# A minibinder on pyridoxamine 5'-phosphate oxidase

The starting design is a helical minibinder of 86 residues that rests helices 1, 2 and 6 against its target, pyridoxamine 5'-phosphate oxidase from Micrococcales. All structures and outcomes here are computed predictions, untested by experiment.

Target: MSSQTHATADQLDTIRSIMKSTRIAMLTTIEASGALHSHPMTVQEADFDGDCWFLASDTADAVQQLQAHPHVNVSYSGSSQWLSLAGTAEVVRDQAKKSELWGSFTDVWFEGGETDPSIVLIHVKADSAQYWESPGKVATLVGVVAAKVTGDEPKTGSSESVTV

Starting design: QDFEQMVEEIFIALKMPEFGAVMRRLLRKVGGSDEMADKLVDFMRNHPEQFREKMSSAEAMRAFFREMFPPEVAERMFDFFMEWLQ

Modelled complex:
């Protein structure tokens, strides 16, 4: 990306649509060896504005790996649309946020329920997103604003397209 | 939504070691049994192409669940997977 651009409202809506249409995402972490490892993650219902959230066991390899090396990728793949998020991850223990994300879908995935302390949040702060849509759509790369700016309300972002 | 995508997501989830337990929890929540869950999981594993056909539309999926489960359980299972498509 030759310049930093912020996602427009339309681009954010596209990203949200891809996330909402995808129940299994792949979180890629860096192992101690330097190898990349991808983990299937259940997608939580969150309104994307630069962050995404996952629930995981605190003993999961993904949790241990991202705590040592926080740079991650999250990919969403559908039959006609694909999303790649690059950013950093952290483990969060926040019961209010956990309860916010908890629903009938998560109840079947996590036996201990929303109060189980062994179930932690993975918080991904996205630095950039790239998505593709069929038919024939060329990749769209947008920078996702990771830092919040206090003061003036941000104007609409800009988009950067990679034409082939 | 996209039934083909849902089926592929199910096949990814099927390879996760906890999936059998997840399906048992689902069946219990909708009034079914562990045996019902195990039967569905075995079908997914042993007859993946038939499963794909059964789950190819809302009409096919509803008929499939009615074939496998008592009516009340079948309707709740249908609702759960329609929610998956949301």

Helix 1 lies along the target's Ser21, Arg23 and Ile24. Helix 2 covers the target's Val108 and Trp109, with binder Arg25 and Lys29 forming salt bridges to target Glu111 and Asp107, respectively. Helix 6 meets the target's Arg23, Phe105 and Val108. Each variant applies its edits to the running best, which is at first the starting design.

## Helices 1 and 6

What happens with I12F in helix 1 and W84F in helix 6?

Result: The variant ranks worse and cannot be placed reliably on the target. Binder Ile12 only grazes target Ile24 and Pro40, while binder Trp84 lies against target Arg23 and Phe105. A rigid ring at 12 may fit poorly, or the smaller ring at 84 may cover less, but the effects cannot be separated.

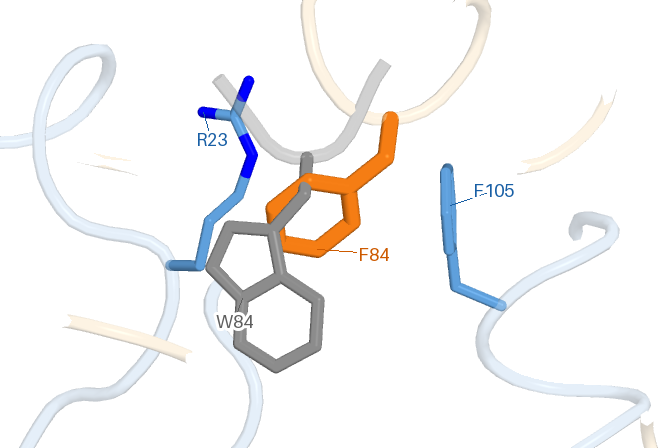
W84F beside target Arg23 and Phe105, with the old side chain in gray, the new one in orange and target residues in blue. Throughout, dashed lines are the polar contacts of just the one model drawn; the text goes by what most predictions agree on, which may be fewer bonds.

How do I12M, A13I and L85Y fare together?

Result: Predicted affinity rises, and this becomes the running best. Binder Met12 settles against target Ile24 and Met26. Binder Ile13 keeps alanine's contact with target Trp109 and adds Ile24, while binder Tyr85 reaches target Arg23, where leucine had no steady partner. Fuller packing plausibly outweighs the hydrogen bonds lost from binder Gln5 to target Ser79 and from binder Glu83 to target Arg23.

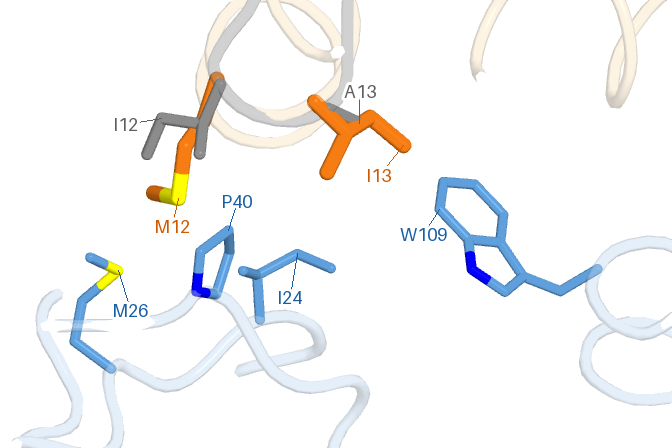
A13I and I12M with target Ile24, Met26, Pro40 and Trp109.

## Helix 2 and the neighboring contacts

What follows from E9G, R25Q and E83R?

Result: Computed binding goes down sharply, and no dependable pose emerges. Binder Glu9 hydrogen-bonds to the backbone of target Arg23, which glycine has no side chain to do. Binder Arg25 bonds to the backbone of target Val108 and Trp109 and pairs with Glu111, and glutamine lacks its reach and charge. Either loss could matter, as could reversing the charge of binder Glu83 near target Ser104.

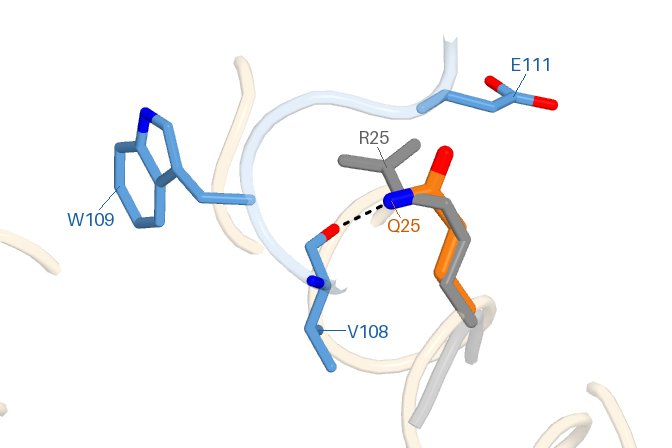
R25Q with target Val108, Trp109 and Glu111.

And L26A with E83K?

Result: Predicted affinity is lower. Binder Leu26 packs against target Val108, which alanine scarcely reaches, and binder Lys83 loses glutamate's faint contact with target Ser104. Thinner cover over Val108 may be the cost, although binder Lys29 now touches it.

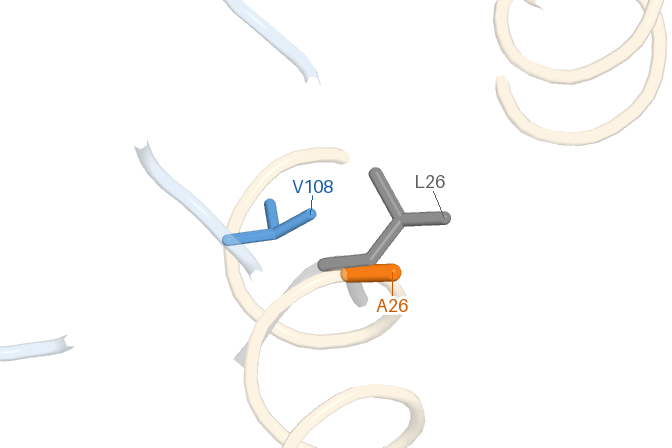
L26A beside target Val108.

What do D2E, R25N and L26V do?

Result: They are predicted to destabilize the complex. Binder Asn25 still bonds to the backbone of target Val108, but arginine's bond to Trp109 and salt bridge to Glu111 are gone, a likely reason. Binder Val26 maintains contact with target Val108, and binder Glu2 gives up a marginal one with target Ser79.

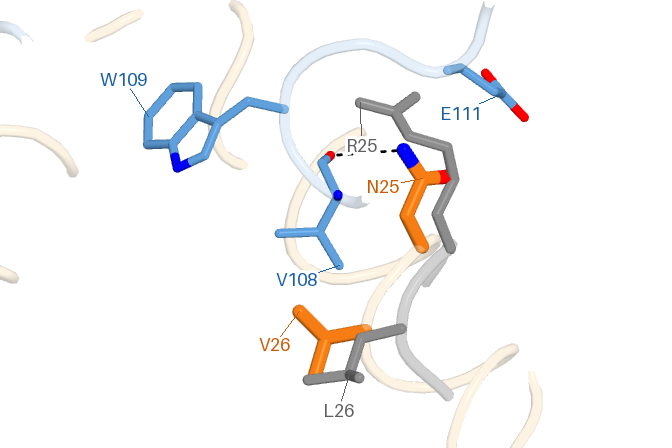
R25N and L26V with target Val108, Trp109 and Glu111.

How does the design respond to M16Y, K29E and E83H?

Result: It ranks far worse, with its placement uncertain. K29E puts a negative charge where lysine paired with target Asp107, so repulsion is plausible. M16Y also replaces a flexible loop side chain on target Trp109 with a stiff ring, and E83H alters a residue at the fringe of the site.

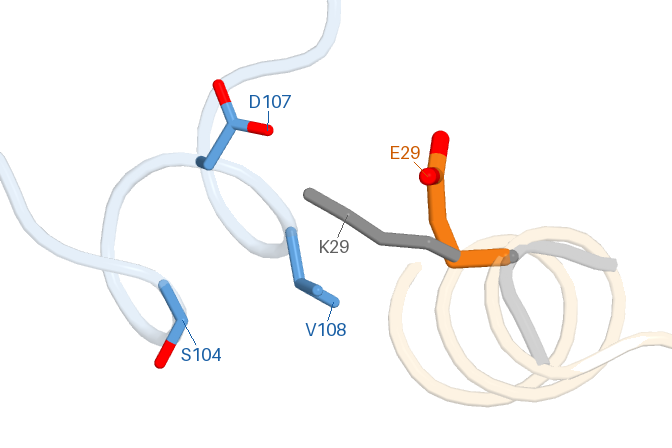
K29E near target Ser104, Asp107 and Val108, with the variant overlaid on the earlier design's pose.

What about E18L and F80Y?

Result: Predicted affinity falls steeply, and the model finds no convincing arrangement. Binder Glu18 only brushes target Trp109, whereas binder Phe80 nestles against target Ser104, Phe105 and Val108. Tyrosine's hydroxyl may be hard to accommodate in that largely nonpolar spot, though the leucine could also contribute.

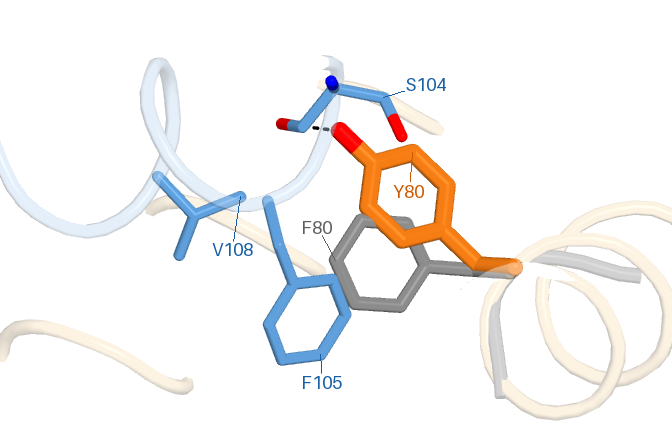
F80Y with target Ser104, Phe105 and Val108.

## Helix 1 along the target's loop and strands

What comes of shortening two side chains with E9D and M12V?

Result: Computed binding goes up, and both edits are carried forward. Binder Asp9 keeps glutamate's bond to the backbone of target Arg23 and adds one to Thr22. Binder Val12 trades target Ile24 and Met26 for Pro40. Elsewhere, binder Ile13 reaches target Phe105, binder Tyr85 bonds to the backbone of target Arg23, and binder Gln5 exchanges a bond to target Ser21 for packing on Thr22. The shorter pair may let the helix seat more snugly.

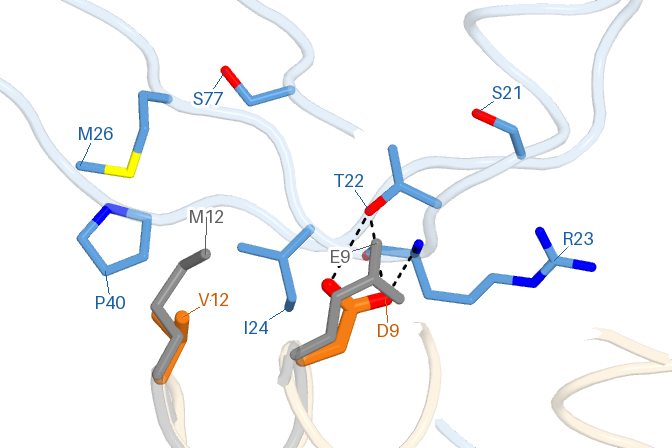
E9D and M12V among target Ser21, Thr22, Arg23, Ile24, Met26, Pro40 and Ser77.

## The face over the target's Val108 and Trp109

Where do V12M, V22I, R25I and E83Y lead?

Result: Predicted affinity is much lower, and the binding mode is unresolved. Isoleucine cannot supply binder Arg25's hydrogen bonds or salt bridge, making it a natural suspect. The variant also enlarges binder Val22 over target Val108 and Trp109, changes the contact at target Pro40, and removes binder Glu83, which by now bonds to target Ser104.

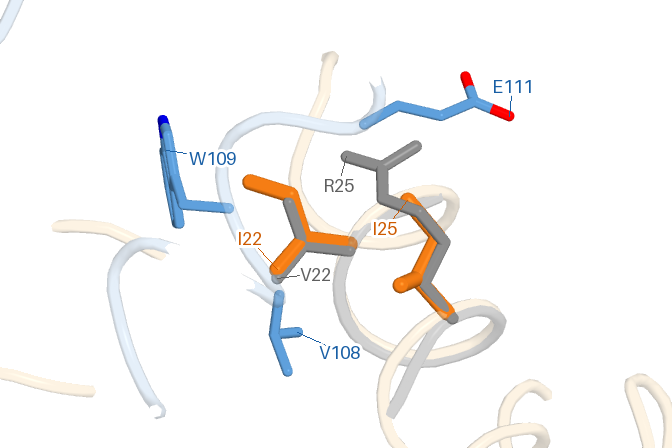
R25I and V22I near target Val108, Trp109 and Glu111, with the variant superimposed on the earlier design's pose.

What is the effect of two aromatic edits, V22W and K29Y?

Result: The variant ranks worse. Binder Trp22 adds target Phe105 to valine's partners, but binder Ile13 loses Phe105 and binder Glu18 loses target Trp109, which suggests crowding. Binder Tyr29 leans on target Val108 in place of the salt bridge to Asp107.

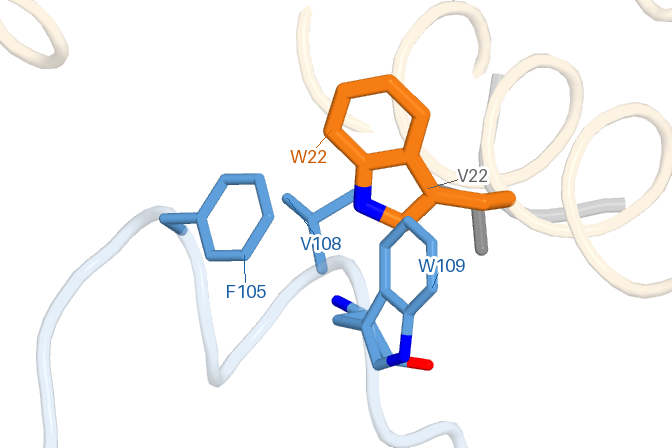
V22W with target Phe105, Val108 and Trp109.

How do F19D, R25L and L26Y play out?

Result: They are predicted to destabilize the complex greatly, leaving no trustworthy pose. Binder Arg25's polar contacts are again forfeited. In addition, a charge replaces binder Phe19 at the edge of target Trp109, and a larger ring replaces binder Leu26 on target Val108. Any of these could be responsible.

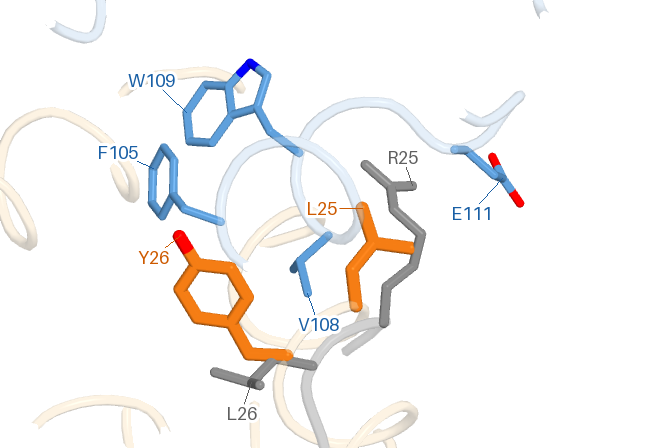
R25L and L26Y near target Phe105, Val108, Trp109 and Glu111, with the variant laid onto the earlier design's pose.

What happens with I13V, R25M, L26F and K29R?

Result: Computed binding drops a long way, and the binder's position is unclear. Arginine at 29 preserves the charge facing target Asp107, but methionine at 25 offers none to target Glu111. The packing residues at binder positions 13 and 26 change size too, so the cause remains open.

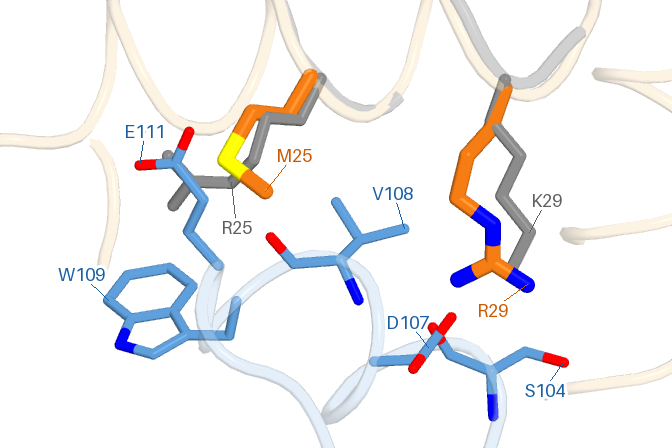
R25M and K29R near target Ser104, Asp107, Val108, Trp109 and Glu111, with the variant placed in the earlier design's pose.

And if I13V and L26F come with E18H instead?

Result: This also ranks far worse, even with binder Arg25 intact. Binder Val13 holds target Ile24 and Trp109 but loses Phe105, while binder Phe26 stays on target Val108. Binder His18 and Met16 both come away from target Trp109. Looser packing around these aromatic residues may explain the drop.

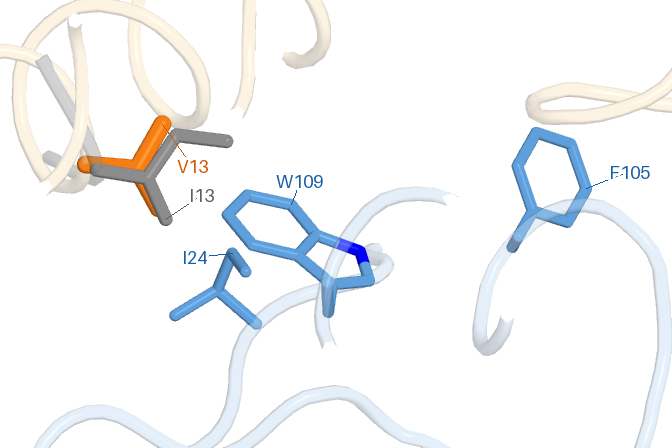
I13V with target Ile24, Phe105 and Trp109.

What do E18V and F19I do at the start of helix 2?

Result: Predicted affinity falls. Binder Glu18 rests on target Trp109 and binder Phe19 skims it, but neither replacement keeps a steady contact. These short, branched side chains probably lack the reach, so added hydrophobicity at 18 buys no packing.

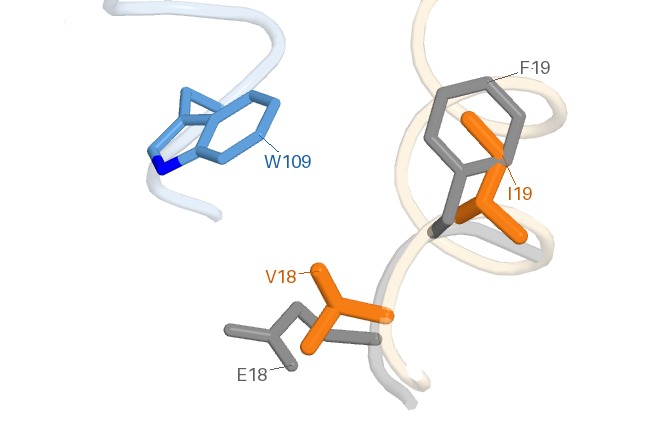
E18V and F19I beside target Trp109.

## Across helices 1, 2 and 6

How do V12I, E18Q, W84F and Y85R compare?

Result: Predicted affinity is about the same, and the running best stays. Binder Ile12 adds target Ile24 to Pro40, binder Gln18 remains on target Trp109, and binder Phe84 reproduces tryptophan's contacts. Binder Arg85 loses tyrosine's hydrogen bond and most of its packing with target Arg23. Gains and losses may cancel, and Phe84 appears tolerable in this setting.

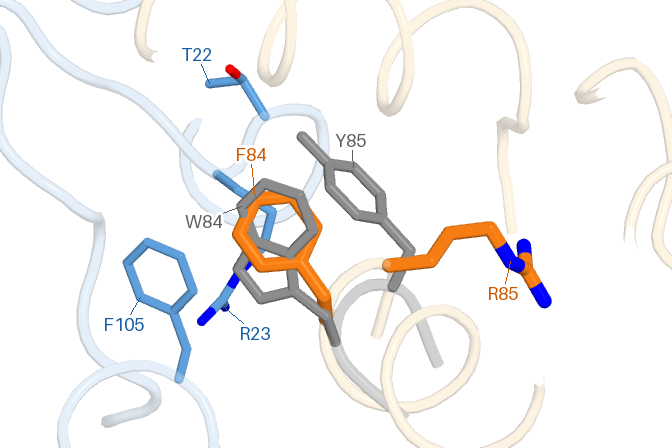
W84F and Y85R with target Thr22, Arg23 and Phe105.

What about Q1S, V12M, K15P and V22A?

Result: The edits are predicted to stabilize the complex, giving a new running best. Binder Met12 moves from target Pro40 to Ile24. Binder Ala22 lets go of target Val108 but stays on Trp109, which binder Phe19 now packs against, perhaps because alanine leaves room. Binder positions 1 and 15 have no steady target contact before or after, though proline may stiffen its loop. With the Asp9 bond to target Thr22 and the Tyr85 bond to target Arg23 both lost, contacts explain the gain only partly.

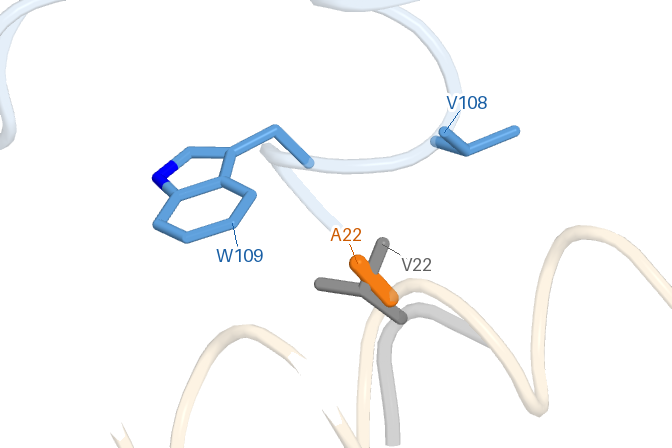
V22A with target Val108 and Trp109.

What follows from D9Q, M12A, W84F and Y85L?

Result: Computed binding goes down markedly. Binder Gln9 bonds to the backbone of target Thr22 instead of Arg23, while binder Ala12 still touches target Ile24. Binder Phe84 keeps its backbone bond to target Arg23, but neither it nor binder Leu85 packs there, and binder Phe80 loses target Phe105. A weakened hold around Arg23 is a plausible cause.

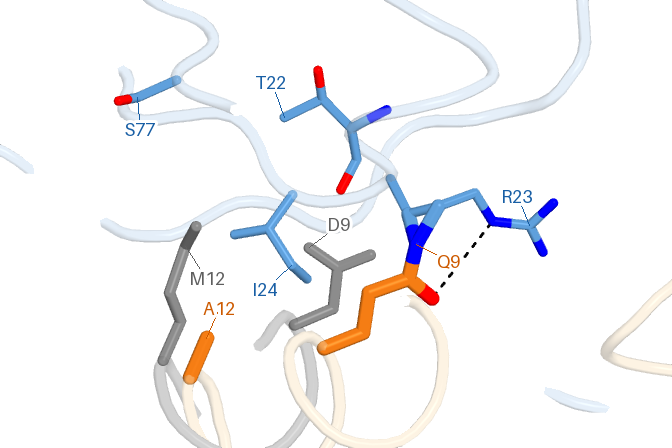
D9Q and M12A with target Thr22, Arg23, Ile24 and Ser77.

## The whole interface

The best design overall is the variant made with Q1S, V12M, K15P and V22A. It ranks far better than the start, and its interface is predicted with confidence. Relative to the start, it carries Q1S, E9D, I12M, A13I, K15P, V22A and L85Y.

Final design: SDFEQMVEDIFMILPMPEFGAAMRRLLRKVGGSDEMADKLVDFMRNHPEQFREKMSSAEAMRAFFREMFPPEVAERMFDFFMEWYQ

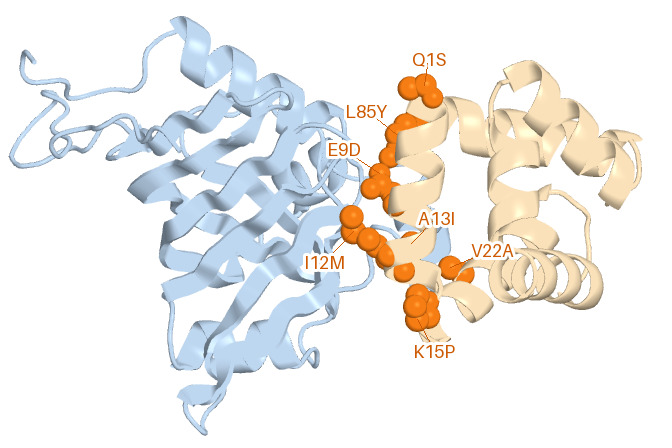
The final complex, with the target in pale blue, the binder in pale orange and side chains that differ from the start as orange spheres.

What does this target want from a binder? No edit appears alone, so the lessons are inferences. The predictions favor close nonpolar packing over the target's Ile24, Phe105, Val108 and Trp109. On the binder, that means isoleucine at 13, leucine at 26, phenylalanine at 80 and a medium-sized nonpolar residue at 12. Binder Met16, Glu18, Phe19 and a small residue at 22 complete the surround of target Trp109.

At the edges, the predictions favor binder Arg25 for the target's Glu111 and nearby backbone, and binder Lys29 for its Asp107. Around target Arg23, they favor a short acidic side chain at binder position 9 and aromatic rings at 84 and 85.

Edits to avoid, on this evidence, are those that replace binder Arg25, Leu26 or Lys29, add bulk at 22, shrink Ile13, or strip the packing from the target's Arg23 or Trp109.